# Design review: a minibinder against a Desulfovibrionaceae HPt domain-containing protein

The target was an HPt domain-containing protein from Desulfovibrionaceae.

Target sequence: MIFKDYADHFELDKALERFCGDKELLCEAIAIYKEEAKKHLAIIETLLQTGDLQKASLHAHTLKGESGAVGAKAAQFASDKLEKATKNNELKSSQELYKKVIEEANLAFKVLPETVEQI

Starting binder sequence: SELARLRRQLARLIDLFLELFGPHATPEMMAALAAALADDSDEEEDEEEADEEIEGEPDDQRFRRRVMNKALRRIRRLKRQIRREARRRGQ

Computed backbone of the complex, before any changes:
């Protein structure tokens, strides 16, 4: 049900193709993504609070790549914008963009399938 | 045939491993793939979860390593399936 409302936030068909049609491996990658992405988000939040935007940019870059790997397209796009703003030392913009990254990542954690049957 | 399907599936999974990890593969990663491909055991193993944190591991490498370990586990599983199917059909 929720998947249809947010289908344009994801590219699961492309993610599955990238994983050569292996639904089990994709589901395992998604589970790992949910764990790793939460770690990066917490670190980015702290780094923005302390003003270390260059380190925040490194984590946003990693989050971008991991989001793309599992088909979290909207989270990937938001992370790319955050990466660029942090790399340019734009603190106020980075803080606003982080809110969007959190929103899209939380949606991905809720929506991305965890079992082969959900694909 | 089922054997042909399983062999194609294994070949594609090996290609996936090389595509995802090959540009940055360490000697350890390539050795792990070679070991998985050389494993002739028919016994299903209780494989320890290979997701233990590695001290000092860069944050940008952990996702890839963890996915690689899952891929290696699936390669071993497919090899066992292929051997079992080949024995069944070789009668």
């Amino acid at each position: 049900m929720i998947f249809k409302d947010y289908a344009d936030h994801f590219e699961l068909d492309k993610a599955l193709e990238r994983f050569c049609g292996d639904k089990e491996l994709l589901c395992e990658a998604i589970a790992i993504y949910k764990e790793e992405a939460k770690k990066h988000l917490a670190i980015i939040e702290t780094l923005l609070q302390t003003g270390d935007l260059q380190k925040a940019s490194l984590h946003a870059h990693t989050l971008k790549g991991e989001s793309g790997a599992v088909g979290a397209k909207a989270a990937q796009f938001a992370s790319d914008k955050l990466e660029k703003a942090t790399k340019n030392n734009e603190l106020k913009s980075s803080q606003e963009l982080y809110k969007k990254v959190i929103e899209e990542a939380n949606l991905a954690f809720k929506v991305l399938p965890e079992t082969v049957e959900q694909i | 045939s089922e054997l042909a399907r399983l062999r194609r599936q294994l070949a594609r999974l090996i290609d996936l491993f090389l595509e995802l990890f090959g540009p940055h593969a360490t000697p350890e990663m390539m050795a792990a793939l070679a070991a998985a491909l050389a494993d002739d055991s028919d016994e299903e193993e209780d494989e320890e979860e290979a997701d233990e944190e590695i001290e000092g591991e860069p944050d940008d490498q952990r996702f890839r390593r963890r996915v690689m370990n899952k891929a290696l586990r699936r390669i071993r599983r497919l090899k066992r399936q292929i051997r079992r199917e080949a024995r069944r059909r070789g009668q």

All structures and effects on binding described here were computed, not measured.

## Round 1: L13R/V67M/K70I

In the starting binder, L13 on helix 1 grazed the target's D22 and L25. On helix 4, V67 rested on target A29, and K70 on target E28 and I32. The calculation strongly disfavored the three replacements, and the starting design was kept. No reliable complex was predicted, so contacts could not show which replacement was responsible.

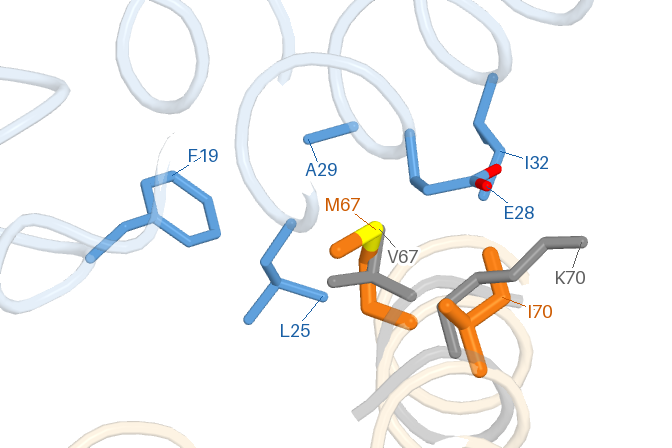
V67M and K70I near target F19, L25, E28, A29 and I32, with old side chains in gray, new ones in orange and target residues in blue. Dashes in these pictures mark polar contacts in a single prediction; only those that persist from model to model count as bonds in the text.

## Round 2: R66E/R74K/R77H

These helix 4 arginines formed salt bridges to the target: R66 with E35 and E36, R74 with D22 and E24, and R77 with E24. This variant was heavily disfavored and gave no dependable binding geometry. Reversing one charge and largely removing another probably suited this acidic surface poorly.

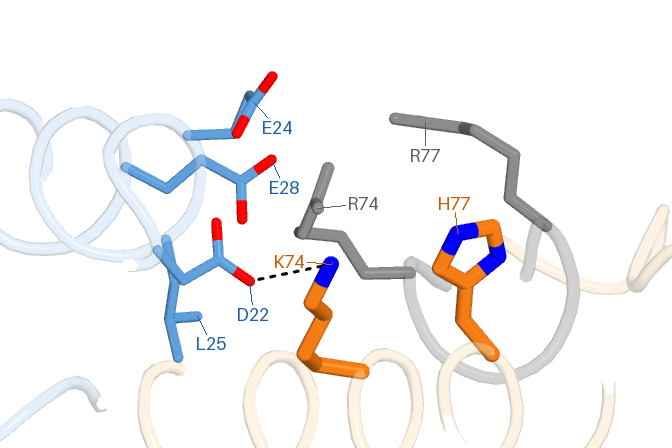
R74K and R77H beside target D22, E24, L25 and E28.

## Round 3: K70A

Binder K70 lay against target E28 and I32 without forming a salt bridge. Alanine was favored by the calculation, and the variant became the best design so far.

A70 touched only target E28, which gained a salt bridge from binder R77. Binder F63 also exchanged its contact with target V70 for one with E36. A small side chain may have let helix 4 settle more comfortably against the target helix.

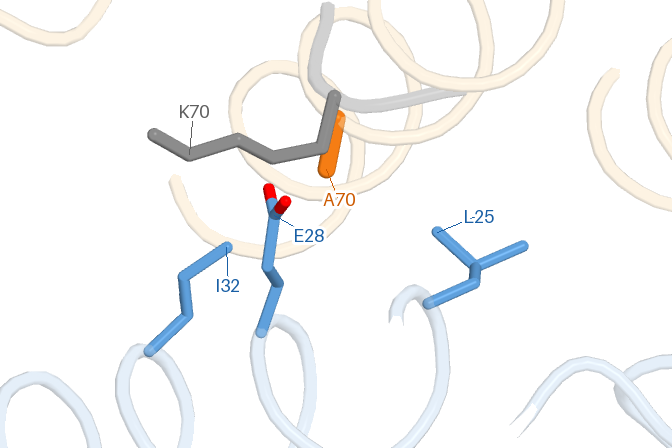
K70A with target L25, E28 and I32.

## Round 4: G22S/E44D/R74K

Binder G22 in helix 1 and E44 in a loop had no lasting target contact, whereas R74 paired with target D22 and E24. The calculation disfavored the combination.

K74 kept both salt bridges, and S22 and D44 stayed off the target, but binder R77 lost its bridge to target E28. Lysine may have shifted the charged network, although an indirect effect of the other replacements was also possible.

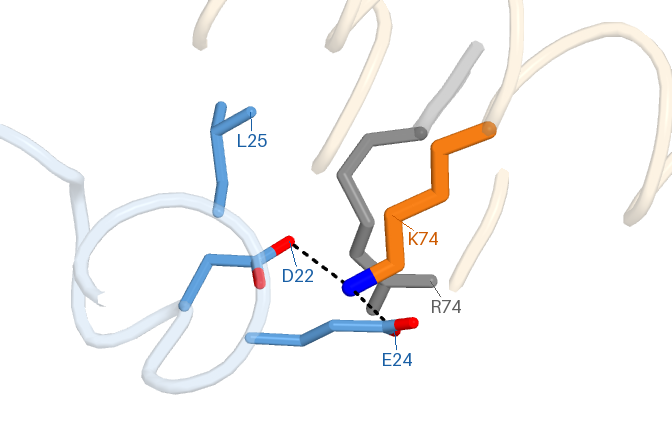
R74K facing target D22, E24 and L25.

## Round 5: L16G/F21W/M68W

On helix 1, L16 sat against target F19 and C20. Neither F21 on that helix nor M68 on helix 4 touched the target consistently. The set was favored and carried forward.

G16 only brushed target C20, while W21 reached target R18 and F19, and W68 made no steady contact. Binder R12 gained a hydrogen bond to the backbone of target C20, L13 met that same cysteine, and F17 met target F19. Binder D59 left target H59. Less bulk at 16 and a broad indole at 21 plausibly helped helix 1 engage, but neither was tested alone.

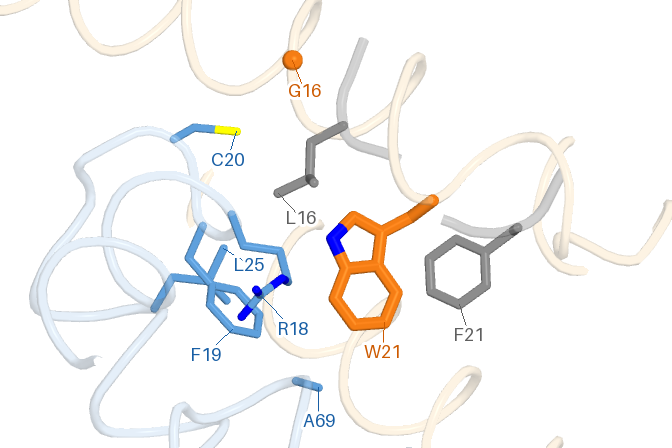
L16G and F21W among target R18, F19, C20, L25 and A69.

## Round 6: R12M/W21L/A70N

Binder R12 hydrogen-bonded to the backbone of target C20, W21 covered target R18 and F19, and A70 touched target E28. The calculation disfavored these replacements by a wide margin.

M12 and L21 both lost hold of the target, and N70 only skimmed its L25 and E28. Links from binder Q9 to target D22 and from binder R73 to target E28 also disappeared. Weakening both helices' contacts at once probably explained the result.

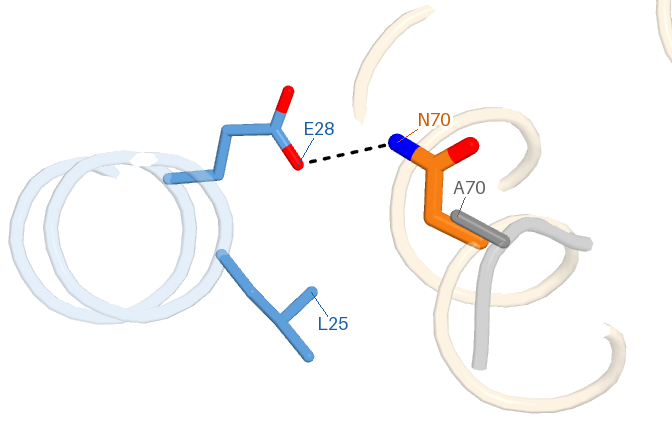
A70N near target L25 and E28, with the old binder superimposed on the new pose.

## Round 7: A70M

The methyl group of binder A70 rested against target E28. Methionine in its place was strongly disfavored.

M70 touched more of the target, spanning L25, E28, A29 and I32. However, binder R73 lost its bridge to target E28, and binder R12 and F17 lost their packing against target C20 and F19, respectively. The longer side chain seemed to act as a wedge, gaining local contacts at the expense of others.

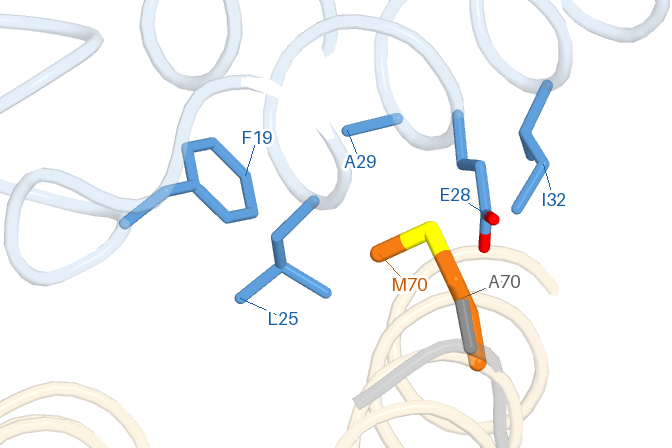
A70M with target F19, L25, E28, A29 and I32.

## Round 8: G16W/V67F/R74L

Binder G16 lay just within reach of target C20, V67 now leaned on target F19, and R74 bridged to target D22 and E24. The variant was sharply disfavored by the calculation, which could not place it on the target with confidence. Crowding by the aromatic rings and loss of the arginine's charge were both plausible causes.

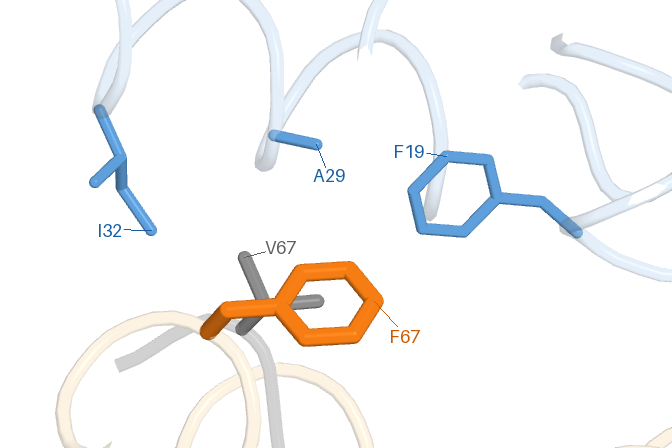
V67F next to target F19, A29 and I32.

## Round 9: L13V/F63Y/R77M

Binder L13 touched target C20, and R77 only grazed target E24 and E28. F63, on helix 4, nestled among the target's I32, Y33, E36, E66 and A69. Together, the replacements were disfavored.

Y63 hydrogen-bonded to the backbone of target A29 but lost A69. V13 shifted to target D22, M77 had no regular partner, and binder R74 lost its bridge to target E24. The new hydrogen bond may not have repaid the cost of burying a hydroxyl, though the other replacements could also have contributed.

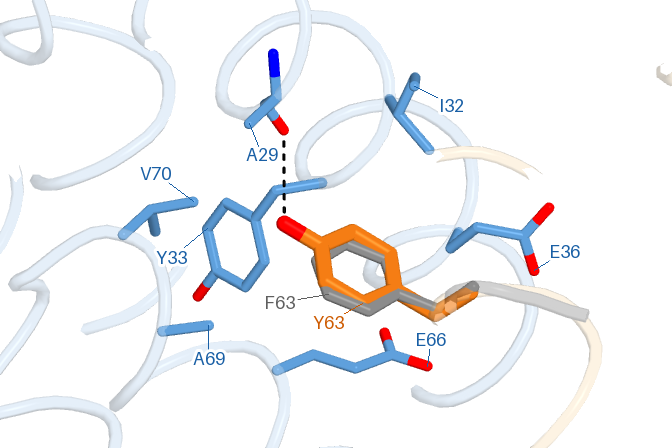
F63Y amid target A29, I32, Y33, E36, E66, A69 and V70.

## Round 10: L20F/M30Y/F63L

L20 on helix 1 contacted target R18, M30 on helix 2 was off the interface, and F63 filled the site around target I32 and Y33. The calculation disfavored this set relative to the best design so far.

F20 added target E17, and Y30 remained out of contact. L63 no longer reached target E36 or A69, and binder D60 slipped off target T62. Leucine probably filled the site less completely than phenylalanine, although its effect was not isolated.

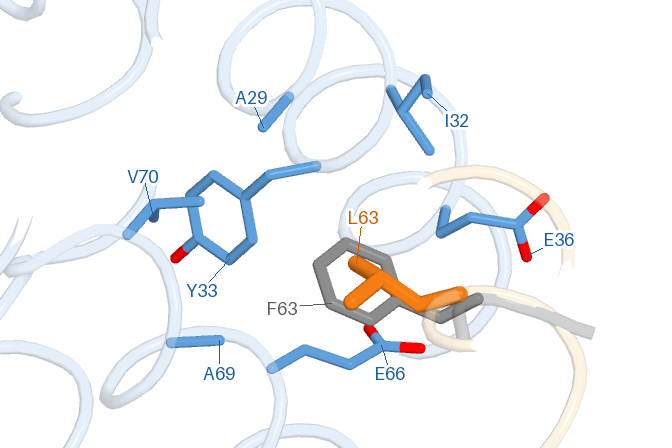
F63L amid target A29, I32, Y33, E36, E66, A69 and V70.

## Round 11: L20E/D59I/V67I

Binder L20 lay along target R18, the loop residue D59 touched target H40, and V67 met target F19. This combination was favored by the calculation and became the best design so far.

E20 kept the packing against target R18 and added a salt bridge. I59 settled on target L58 and H59, while I67 reached target A29 and I32 as well as F19. Each looked like a better match, through charge or added nonpolar surface, but their contributions could not be separated.

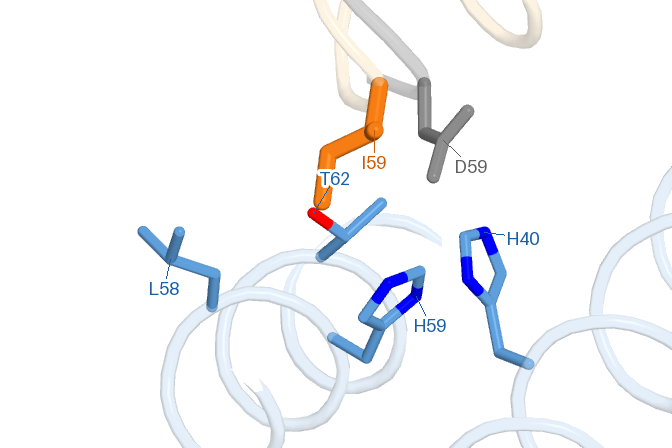
D59I beside target H40, L58, H59 and T62.

## Round 12: F17L

F17 on helix 1 now rested on target L25. The calculation was essentially indifferent to leucine, and phenylalanine was retained. L17 made only glancing contact with target C20, and binder I67 lost target I32, suggesting that the ring at 17 was not essential.

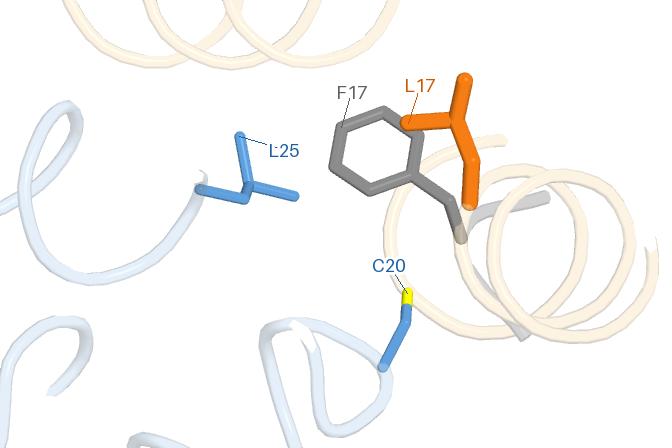
F17L near target C20 and L25.

## Round 13: A70Y

Binder A70 still sat against target E28. Tyrosine there was disfavored.

Y70 added target L25, but the binder's Q9, I67 and R73 lost their respective contacts with target D22, I32 and E28. As with lysine and methionine, a larger side chain appeared to disturb how the binder sat, although the penalty did not simply grow with size.

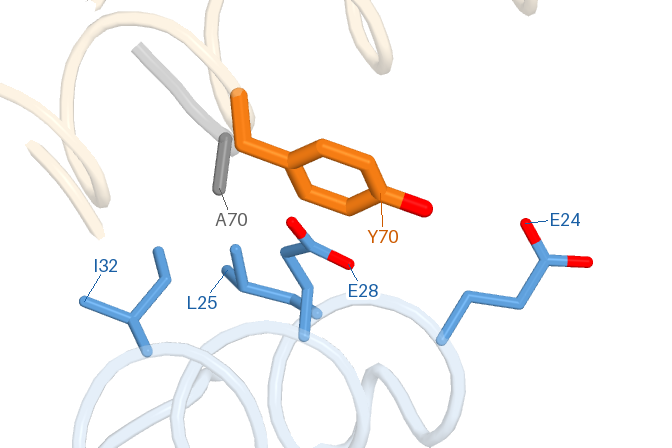
A70Y with target E24, L25, E28 and I32.

## Round 14: L13M/E20D/F63Y

Binder L13 contacted target C20, E20 paired with target R18, and F63 occupied its site beside target Y33 and A69. The calculation disfavored the resulting variant.

M13 spread over target C20, D22 and L25, while D20 lost the salt bridge, probably because aspartate was too short. Y63 again gave up target A69 and bonded to the A29 backbone. Both Y63 variants had thus been disfavored, each alongside other replacements.

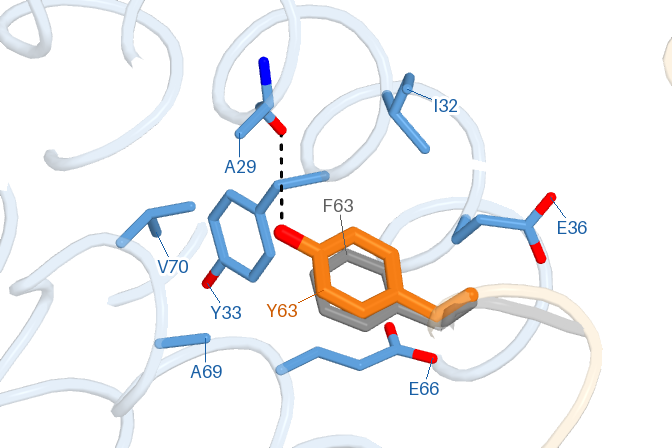
F63Y surrounded by target A29, I32, Y33, E36, E66, A69 and V70.

## Round 15: R62H/R66Y/A71D

On helix 4, R62 bridged to target E36 and R66 to target E35 and E36, both close to the like charge of target K39. A71 rested on target L25. These replacements were strongly disfavored, and no trustworthy pose emerged. Any relief of repulsion was probably outweighed by removing the salt bridges and placing a carboxylate against leucine.

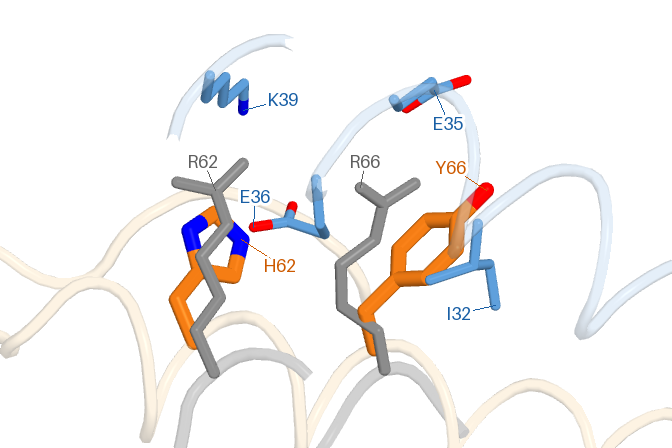
R66Y and R62H near target I32, E35, E36 and K39, with the variant superimposed on the earlier design's pose.

## Round 16: R12F

Binder R12 lay against target C20 and hydrogen-bonded to its backbone. Phenylalanine was neither favored nor disfavored, so arginine stayed. F12 preserved the packing without the hydrogen bond, and binder Q9 lost its bond to target D22. Those polar links apparently mattered little, or the ring compensated for them.

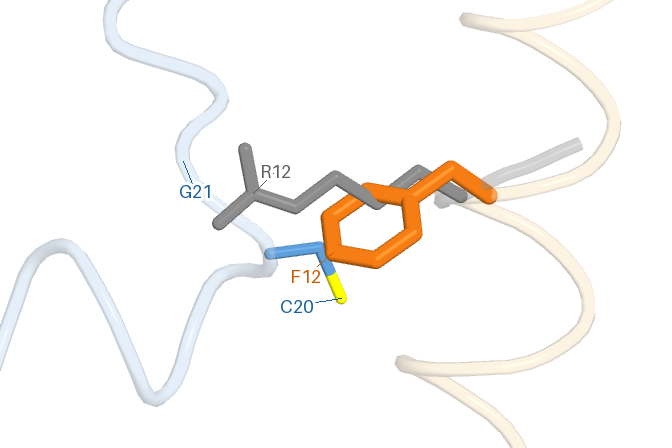
R12F beside target C20 and G21.

## Round 17: R73I

R73 on helix 4 formed a salt bridge with target E28. The calculation rated isoleucine about equally, and it was not adopted.

I73 had no stable target contact, while binder E49 picked up target I32 and binder R74 picked up target L25. The bridge seemed dispensable, so its loss alone was unlikely to explain the results at position 70.

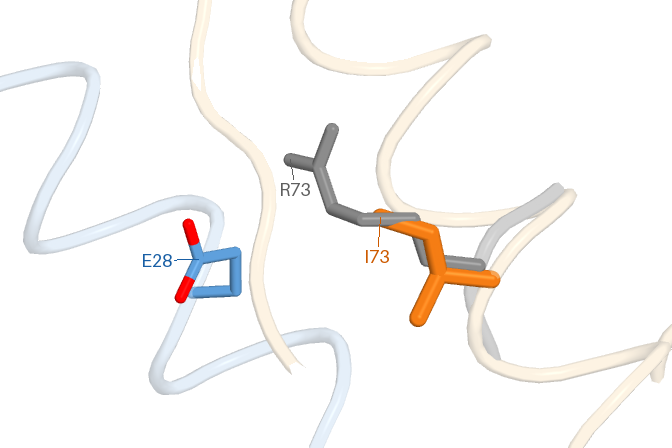
R73I opposite target E28.

## Round 18: E28A/I59V/R89E

The binder's own E28, on helix 2, and R89, on helix 4, made no persistent target contact, while I59 touched target L58 and H59. The outcome was neutral, leaving the best design so far in place. V59 kept both contacts, suggesting that a smaller branched side chain was sufficient.

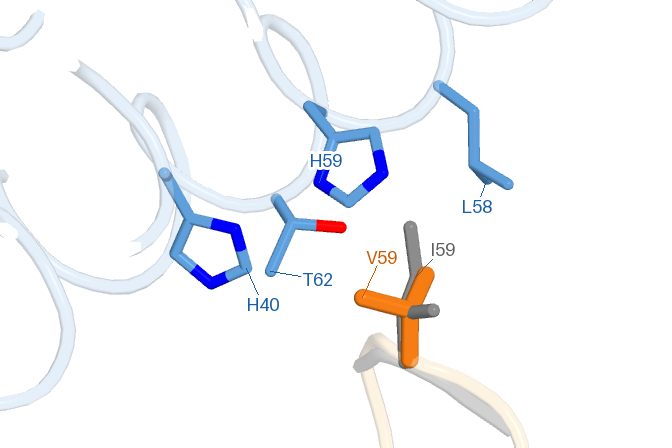
I59V with target H40, L58, H59 and T62.

## Round 19: L13M/E20Q/R66P

Binder L13 touched target C20, E20 paired with target R18, and R66 lay across target I32 while bridging to E35 and E36. The calculation heavily disfavored this set.

M13 again extended to target D22 and L25. Q20 and P66 kept their packing but formed no salt bridges, binder R62 lost target E36, and binder W21 lost target R18. Proline, which lacks a backbone amide hydrogen, may have distorted helix 4 and compounded the loss of charge pairs.

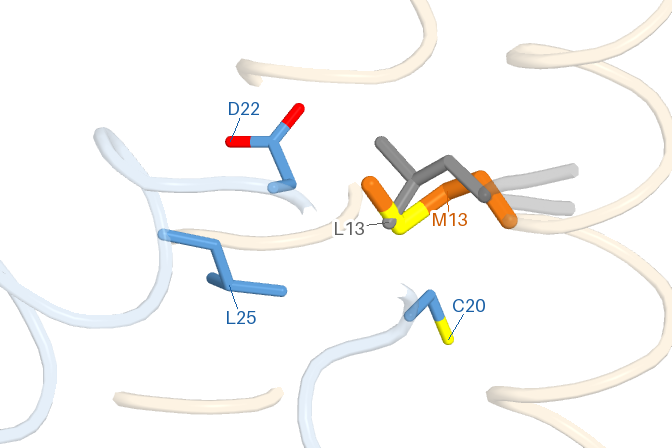
L13M near target C20, D22 and L25.

## The design carrying L16G/L20E/F21W/D59I/V67I/M68W/K70A

The best design overall came from round 11 and included the replacements from rounds 3 and 5. The calculation favored it greatly over the start and modelled its interface with confidence.

Final binder sequence: SELARLRRQLARLIDGFLEEWGPHATPEMMAALAAALADDSDEEEDEEEADEEIEGEPIDQRFRRRIWNAALRRIRRLKRQIRREARRRGQ

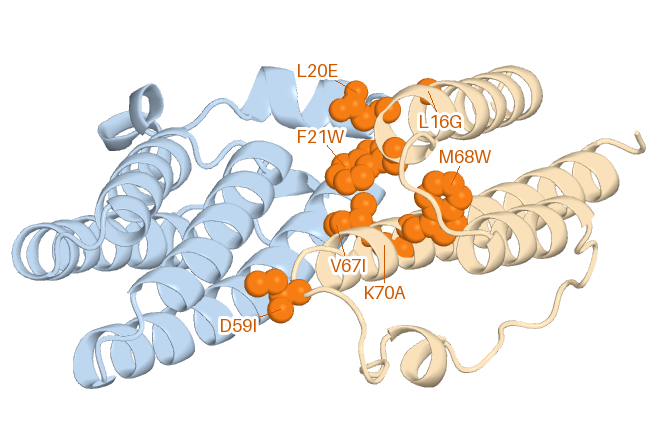
The whole final complex, with the target in pale blue, the binder in pale orange and side chains that differ from the start as orange spheres.

## What the predictions favored

Binder helix 4 carried much of the modelled interface. The predictions favored phenylalanine at 63, among target I32, Y33, E36, E66 and A69, and a branched aliphatic residue at 67, against target F19, A29 and I32. The clearest preference was for alanine at 70, which outranked lysine, methionine and tyrosine in single replacements. Beside it, A71 offered a small nonpolar surface to target L25. Arginines at 62, 66 and 74 matched the target's acidic D22, E24, E35 and E36, and every variant that altered one was disfavored, though always with other replacements present.

On helix 1, the favored designs combined glycine at 16, glutamate at 20 for target R18, and tryptophan at 21 for target R18 and F19. In the binder's loop, either isoleucine or valine at 59 suited target L58 and H59. These preferences all came from grouped replacements. Binder positions 12, 17 and 73 each tolerated the one replacement tested alone.

The predictions argued against bulk at binder position 70, even when it added contacts. Less directly, they also argued against tyrosine or leucine at 63, methionine or phenylalanine at 67, proline at 66, aspartate at 71, and removing the charges that paired with target D22, E24, E35 and E36.